Substitutions in a minibinder against a Fulvivirga TPR repeat protein

The target, a TPR repeat protein from Fulvivirga or possibly one domain of it, has this sequence: MCDPQYMDAYMNRANAFYELNELYRALDDLEYVKKSIPDSATVYFRMGLVKAKMRKFEEAIADFDQAWKLDSGNAETLINRGTVKYYLRRLDDAENDLKRALERSPLEPNAYNALALIEVEREDYDKALDLVNEALNYEPGQPYFLNNRGFVYLLQGRLDKAKADIDRSITIDPNNAWAYRNKGWYYYLSGNYTDAIRLLQRALVLDPYVDRGHLLLAQAQIGAGDIEGGCKSLRKAVANNVELPQQFLDRCGL

The 92-residue minibinder starts from this sequence: MEEKKDRREAREQFRRLIIQYADSEIELFEALRKGSSKETIQKYEEKFNSYKEQLVKFMEENFPEDESEAGGELKRILDKLSLFPEFRRRRR

Modelled complex:
Amino acid sequence: MCDPQYMDAYMNRANAFYELNELYRALDDLEYVKKSIPDSATVYFRMGLVKAKMRKFEEAIADFDQAWKLDSGNAETLINRGTVKYYLRRLDDAENDLKRALERSPLEPNAYNALALIEVEREDYDKALDLVNEALNYEPGQPYFLNNRGFVYLLQGRLDKAKADIDRSITIDPNNAWAYRNKGWYYYLSGNYTDAIRLLQRALVLDPYVDRGHLLLAQAQIGAGDIEGGCKSLRKAVANNVELPQQFLDRCGL
Amino acid sequence: MEEKKDRREAREQFRRLIIQYADSEIELFEALRKGSSKETIQKYEEKFNSYKEQLVKFMEENFPEDESEAGGELKRILDKLSLFPEFRRRRR
């Protein structure tokens, strides 16, 4: 049998690799541990987290399912499974997981944040704002919550409040592609297409798959009069299965 | 500009120390599992403790009592990693 401290050391390194975005190395360490303790709920939970960051969403759900089967007391398993279901646009299924998590553990700011994102998809921005404010009540400096509140403010047209939250998020975590996407969106809504293009390009350098990144870049490029560049960006958005507004399809012969 | 460069350098050093600490832990417990000599085990133990001390000192010198949000982010990363429970308790 393996020495528990030796396996814990691998788990610690996998956690470090995960937080440092060394995802393949994190998964390698977790697979090694899984061979030694194949019934560890913690191993499957951590594998689910790594695969979710890799955007292997169905595999992440399968790992979270196994983690939940092995340990149905960990509300974080439901919260993370619900979040992945949200990324897959399975909103009711995601909401069910998140509400079950809050029934078990009412002080979970990540659950409130994920519920806020579901309400954004339902276009209930007042409810989304209430939910993200609850998350920030527990973690006032959490950059992902700040960025999401900034996103809700953008959708409400409250540009000054949006900018404040987005800028603070970038100060805390300058490597978050979603924050630069939102800052580019802010500039686009303000009519500053030059700055919008620059920020959206930075977002896409950090994460080429950032949600709506190519679509927003195309909108900014077309707004700036760069029709050819905008159409190139729209073709990339189509390649990522982003649904395009009809006016853009017509304009670029798509 | 210079402030963003300093934070970037601190984050890079933080990343190196975390990986070095994690690597040294595995080396120590691998040597223990293999039944290595007392001298070899002591060498790995000293290396592991040295990286632990360096990381603690790094955090104390670069991010004393979170006076900036950037320092708060690094402490939050430590909390998430669970590698240094003593850092989590120090915030209380």

The site is mainly helical target surface running from Q5 to L20, with a separate patch around I172. The binder faces it with helix 1, helix 3 and nearby loops. All structures and outcomes here are model predictions, and none has been checked by experiment. Each variant is compared with the parent sequence, meaning the best design up to that point, and every substitution is in the binder.

1. E69, in a binder loop, lies against target I172 and forms a salt bridge with target R168. What is the expected affinity change for the E69P variant? A decrease. The proline only grazes target T171, I172 and P174. It has no charge to pair with R168, and the missing salt bridge is a likely cause of the loss.

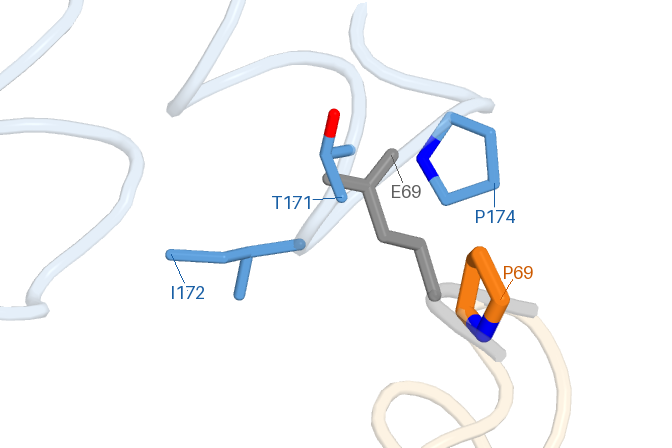
E69P is shown near target T171, I172 and P174 with the old binder laid onto the new pose, the old side chain in gray, the new one in orange and target residues in blue. These views use one predicted model apiece and draw its polar contacts as dashes; only those that persist from model to model count as bonds in the text.

2. L81, on binder helix 3, rests against target N15, A16 and E19. Suppose L81V were introduced. What would be predicted for binding? It would probably weaken. Valine keeps N15 and A16 but no longer meets E19. It is a carbon shorter than leucine and branches closer to the backbone, so it probably cannot cover the whole patch.

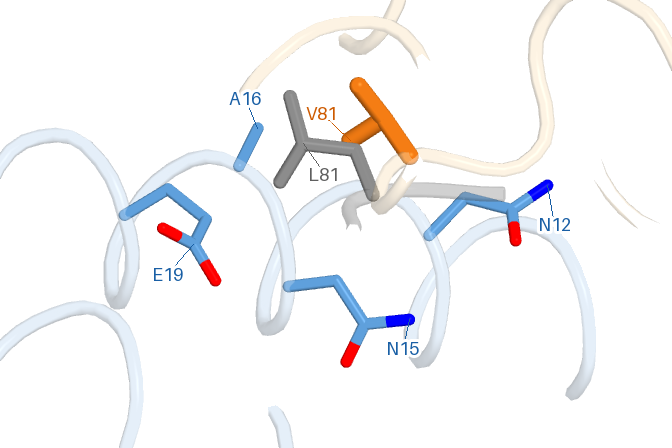
L81V is shown with target N12, N15, A16 and E19.

3. L32, on binder helix 1, has no consistent contact with the target. Is predicted binding worse or better with L32R? Worse. The arginine brushes target Q5, and the binder shifts its pose. A long, charged side chain in place of leucine may disturb the way helix 1 sits, while gaining very little at the interface.

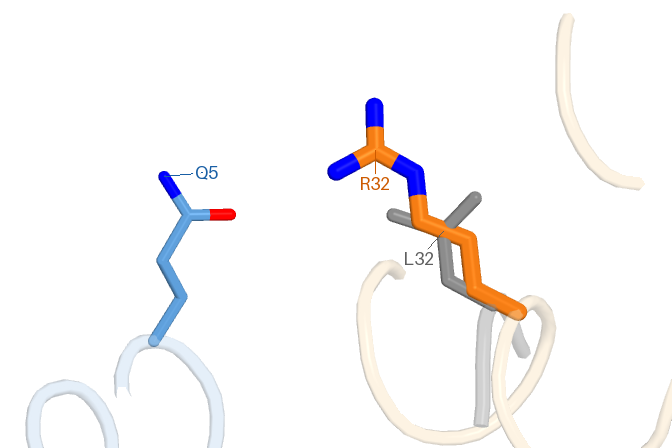
L32R is shown with target Q5.

4. A22, on binder helix 1, sits against target R13. Is the A22G variant expected to bind less or more avidly than the parent sequence? Much less avidly. The model can no longer place the binder on the target with confidence, so there are no new contacts to read. Glycine removes the methyl group that meets R13 and also tends to destabilize helices, and either effect could contribute.

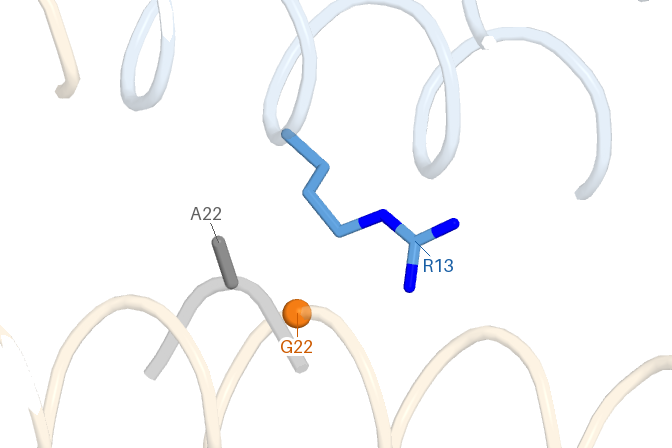
A22G is shown with target R13.

5. R11, on binder helix 1, makes only glancing contact with target P174. What affinity change is expected for R11K? A decrease. The lysine has no lasting target contact. Elsewhere, binder E69 loses its salt bridge to target R168 and its contact with I172, while binder E73 moves away from the like-charged target D173. Although the substitution conserves charge, it seems to loosen this side of the interface, with losses that outweigh any relief from repulsion.

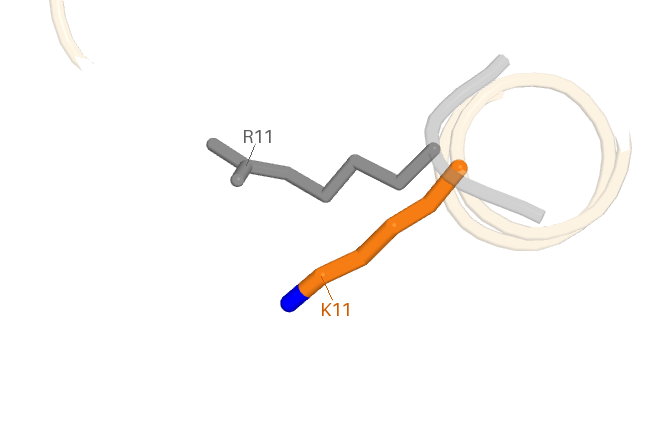
R11K is shown with the old binder laid onto the new pose and no target residue close enough to draw.

6. I26, on binder helix 1, nestles among target A9, Y10 and R13. Suppose it were replaced to give I26Y. What would happen to modelled binding? It would likely weaken a great deal. No reliable binding pose emerges for this variant. Isoleucine is compact and nonpolar, and the longer, rigid ring of tyrosine with its polar hydroxyl probably does not fit the same space.

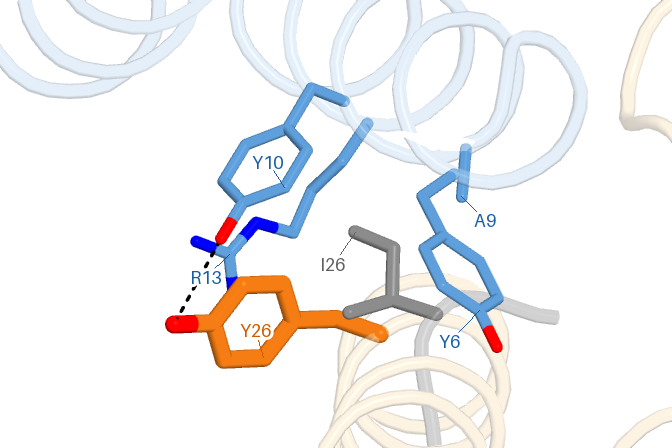
I26Y is shown with target Y6, A9, Y10 and R13.

7. E30, on binder helix 1, lies against target Y6. Is binding computed to be worse or better with E30D? Better. Aspartate lies against Y6 too, so the contacts do not explain the gain. One possibility is that the shorter side chain holds the same charge beside the ring with less flexibility to give up. E30D is carried forward into the parent sequence.

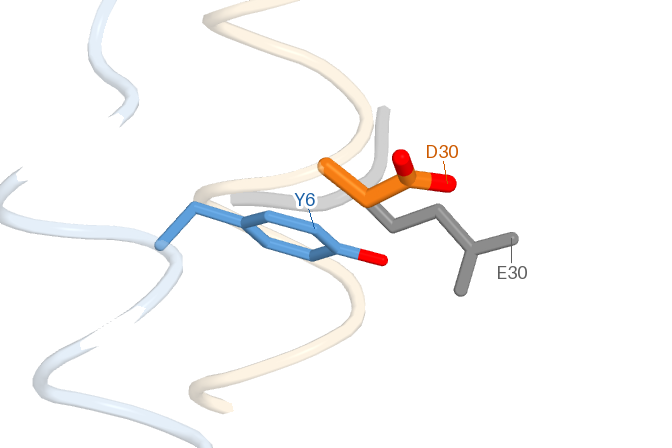
E30D is shown with target Y6.

8. In the current parent sequence, R33 on binder helix 1 contacts target M1 and Y6. Should the R33H variant be predicted to bind less or more avidly? Far less avidly. Histidine keeps Y6 but loses M1, and a new hydrogen bond from binder D30 to Y6 does not make up the difference. Arginine's reach and positive charge may both matter near the target's N-terminus, where the acidic D3 lies. Histidine is shorter and mostly neutral.

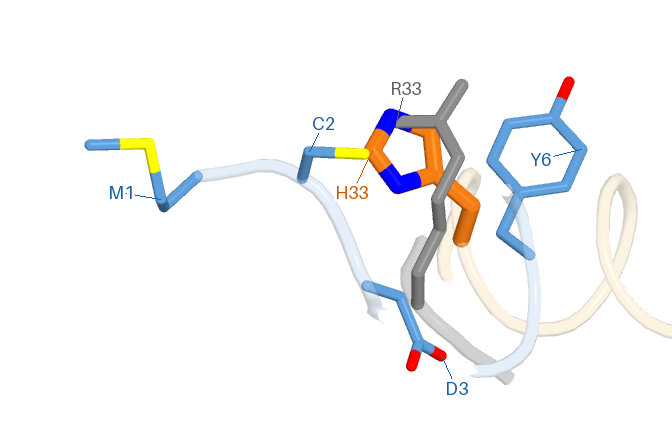
R33H is shown with target M1, C2, D3 and Y6.

9. S82 lies in a binder loop and makes no regular contact with the target. What is the expected affinity change for S82N? None to speak of. Asparagine also stays clear of the target, and exchanging small polar side chains at such a position plausibly leaves the interface undisturbed. The parent sequence keeps S82.

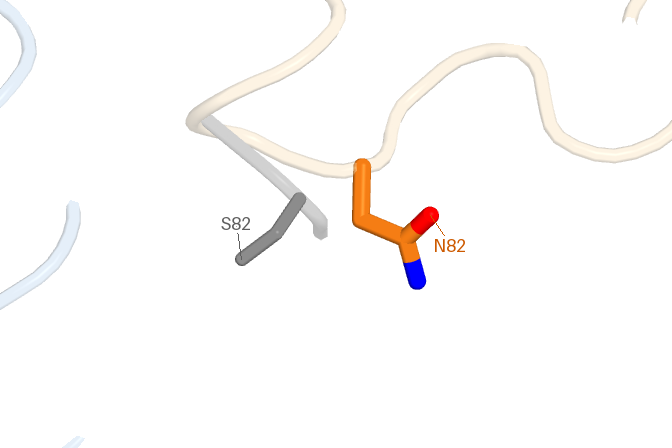
S82N is shown with the old binder laid onto the new pose and no target residue near enough to appear.

10. E25, on binder helix 1, rests on target A9 and forms a hydrogen bond with target N12. Suppose E25D were introduced. How would predicted binding respond? It would probably weaken. Aspartate only skims A9 and N12, and the hydrogen bond is gone. The same shortening that helps at position 30 seems here to pull the carboxylate out of reach of its partner.

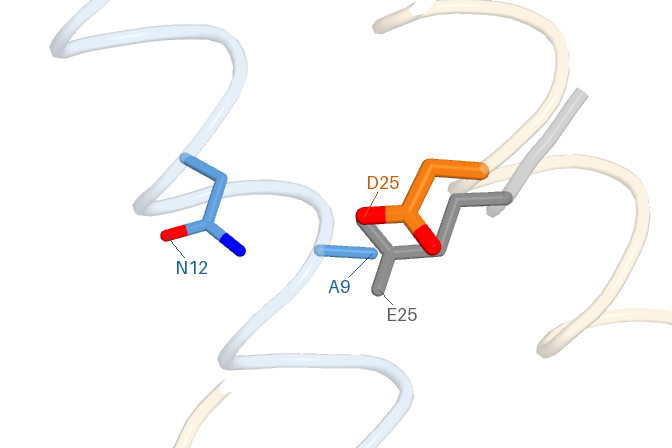
E25D is shown with target A9 and N12.

11. I18, on binder helix 1, makes a nonpolar contact with target L20. Is modelled binding worse or better with I18L? Better. Leucine keeps L20 and also reaches target A16, while binder L81 regains a contact with target E19 that is absent from the parent's model. Leucine is the same size as isoleucine but branches farther from the backbone, which probably suits this nonpolar patch, and it is also a good helix former. I18L joins E30D in the parent sequence.

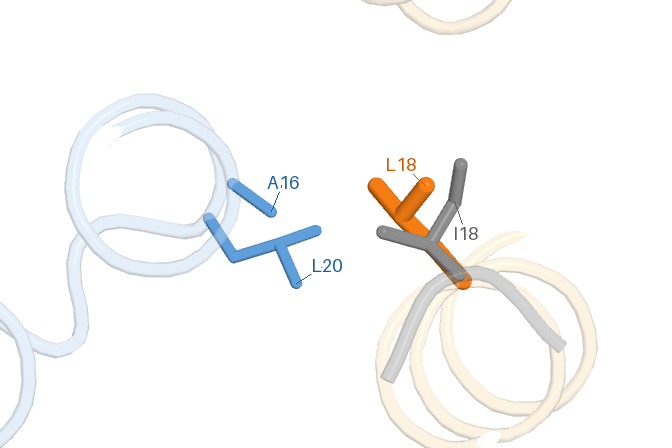
I18L is shown with target A16 and L20.

12. With E30D+I18L in place, L81 on binder helix 3 touches target N15, A16 and E19. In this background, is the L81V variant expected to bind less or more avidly than the parent sequence? Less avidly. Valine again holds N15 and A16 while losing E19, and this time binder F14 also loses contact with target L20. The repeated result supports the inference that position 81 needs leucine's reach.

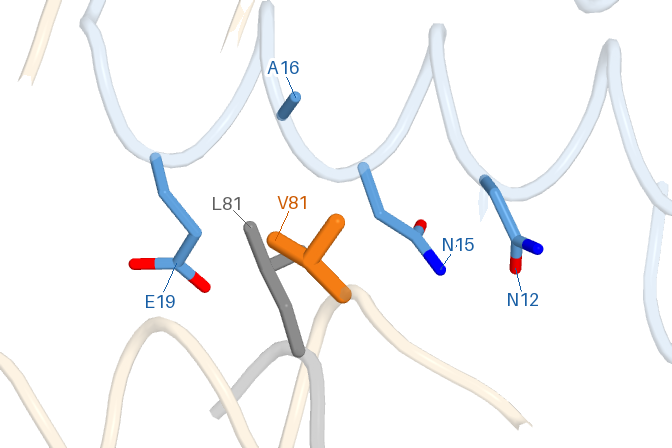
L81V in the E30D+I18L background is shown with target N12, N15, A16 and E19.

13. In the current parent sequence, binder loop residue E69 only brushes target I172 and has no salt bridge to R168. What affinity change is expected for E69P now? Essentially none. Proline settles against target T171 and P174. Unlike in variant 1, there is no salt bridge to lose, which may be why the same substitution is tolerated. The parent sequence retains E69.

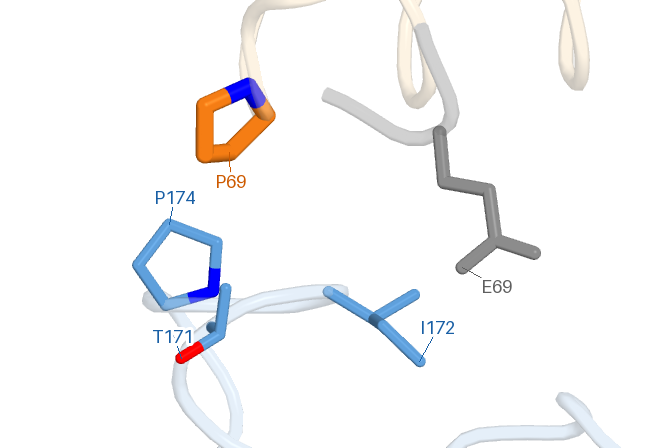
E69P in the E30D+I18L background is shown near target T171, I172 and P174, with the old binder laid onto the new pose.

14. K80, on binder helix 3, lies against target E19. Suppose K80A were introduced. What would be predicted for binding? It would probably weaken. Alanine still touches E19, but the pose shifts, and binder I77 loses target E19 while binder L81 loses target N15. Binder R15 gains a hydrogen bond to the backbone of target L20 and moves away from the like-charged target R25, evidently without compensating. The long, positive lysine may help to seat helix 3 against the acidic E19.

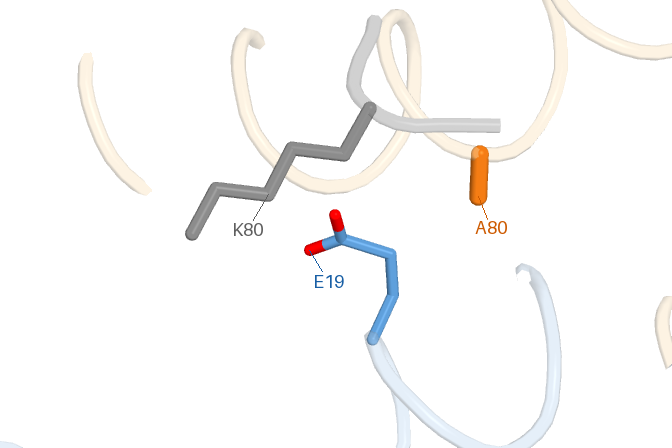
K80A is shown with target E19, with the old binder laid onto the new pose.

The best design overall is E30D+I18L. It is predicted to bind far better than the starting design, and its interface is modelled with confidence.

Its sequence is: MEEKKDRREAREQFRRLLIQYADSEIELFDALRKGSSKETIQKYEEKFNSYKEQLVKFMEENFPEDESEAGGELKRILDKLSLFPEFRRRRR

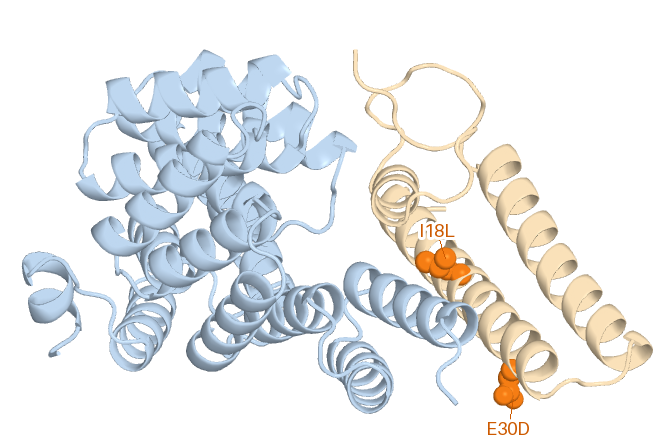
The whole final complex is shown with the target in pale blue, the binder in pale orange and the side chains that differ from the start as orange spheres.

The predictions favor a binder whose helix 1 fits closely along the target from Y6 to L20. Leucine is preferred to isoleucine at binder position 18, where it covers target A16 and L20, with binder F14 and I19 also meeting L20. Around target A9, Y10 and R13, the models favor alanine at binder position 22 and a compact isoleucine at 26. Binder D23 forms a salt bridge with target R13, and R15 forms one with target E22, though neither binder position is varied here.

Side-chain length has to suit each partner. The predictions favor glutamate at binder position 25 to reach target N12, but aspartate at 30 beside target Y6, along with the long, positive R33 near the target's N-terminus. On helix 3 they favor lysine at 80 against target E19 and leucine at 81 across N15, A16 and E19. Binder position 82 tolerates asparagine, while 69 seems to tolerate proline only when there is no salt bridge to lose.

The largest predicted penalties come from glycine at binder position 22, tyrosine at 26 and histidine at 33. The models also argue against shortening E25, K80 or L81, and against R11K and L32R, even though those two positions have little direct contact with the target.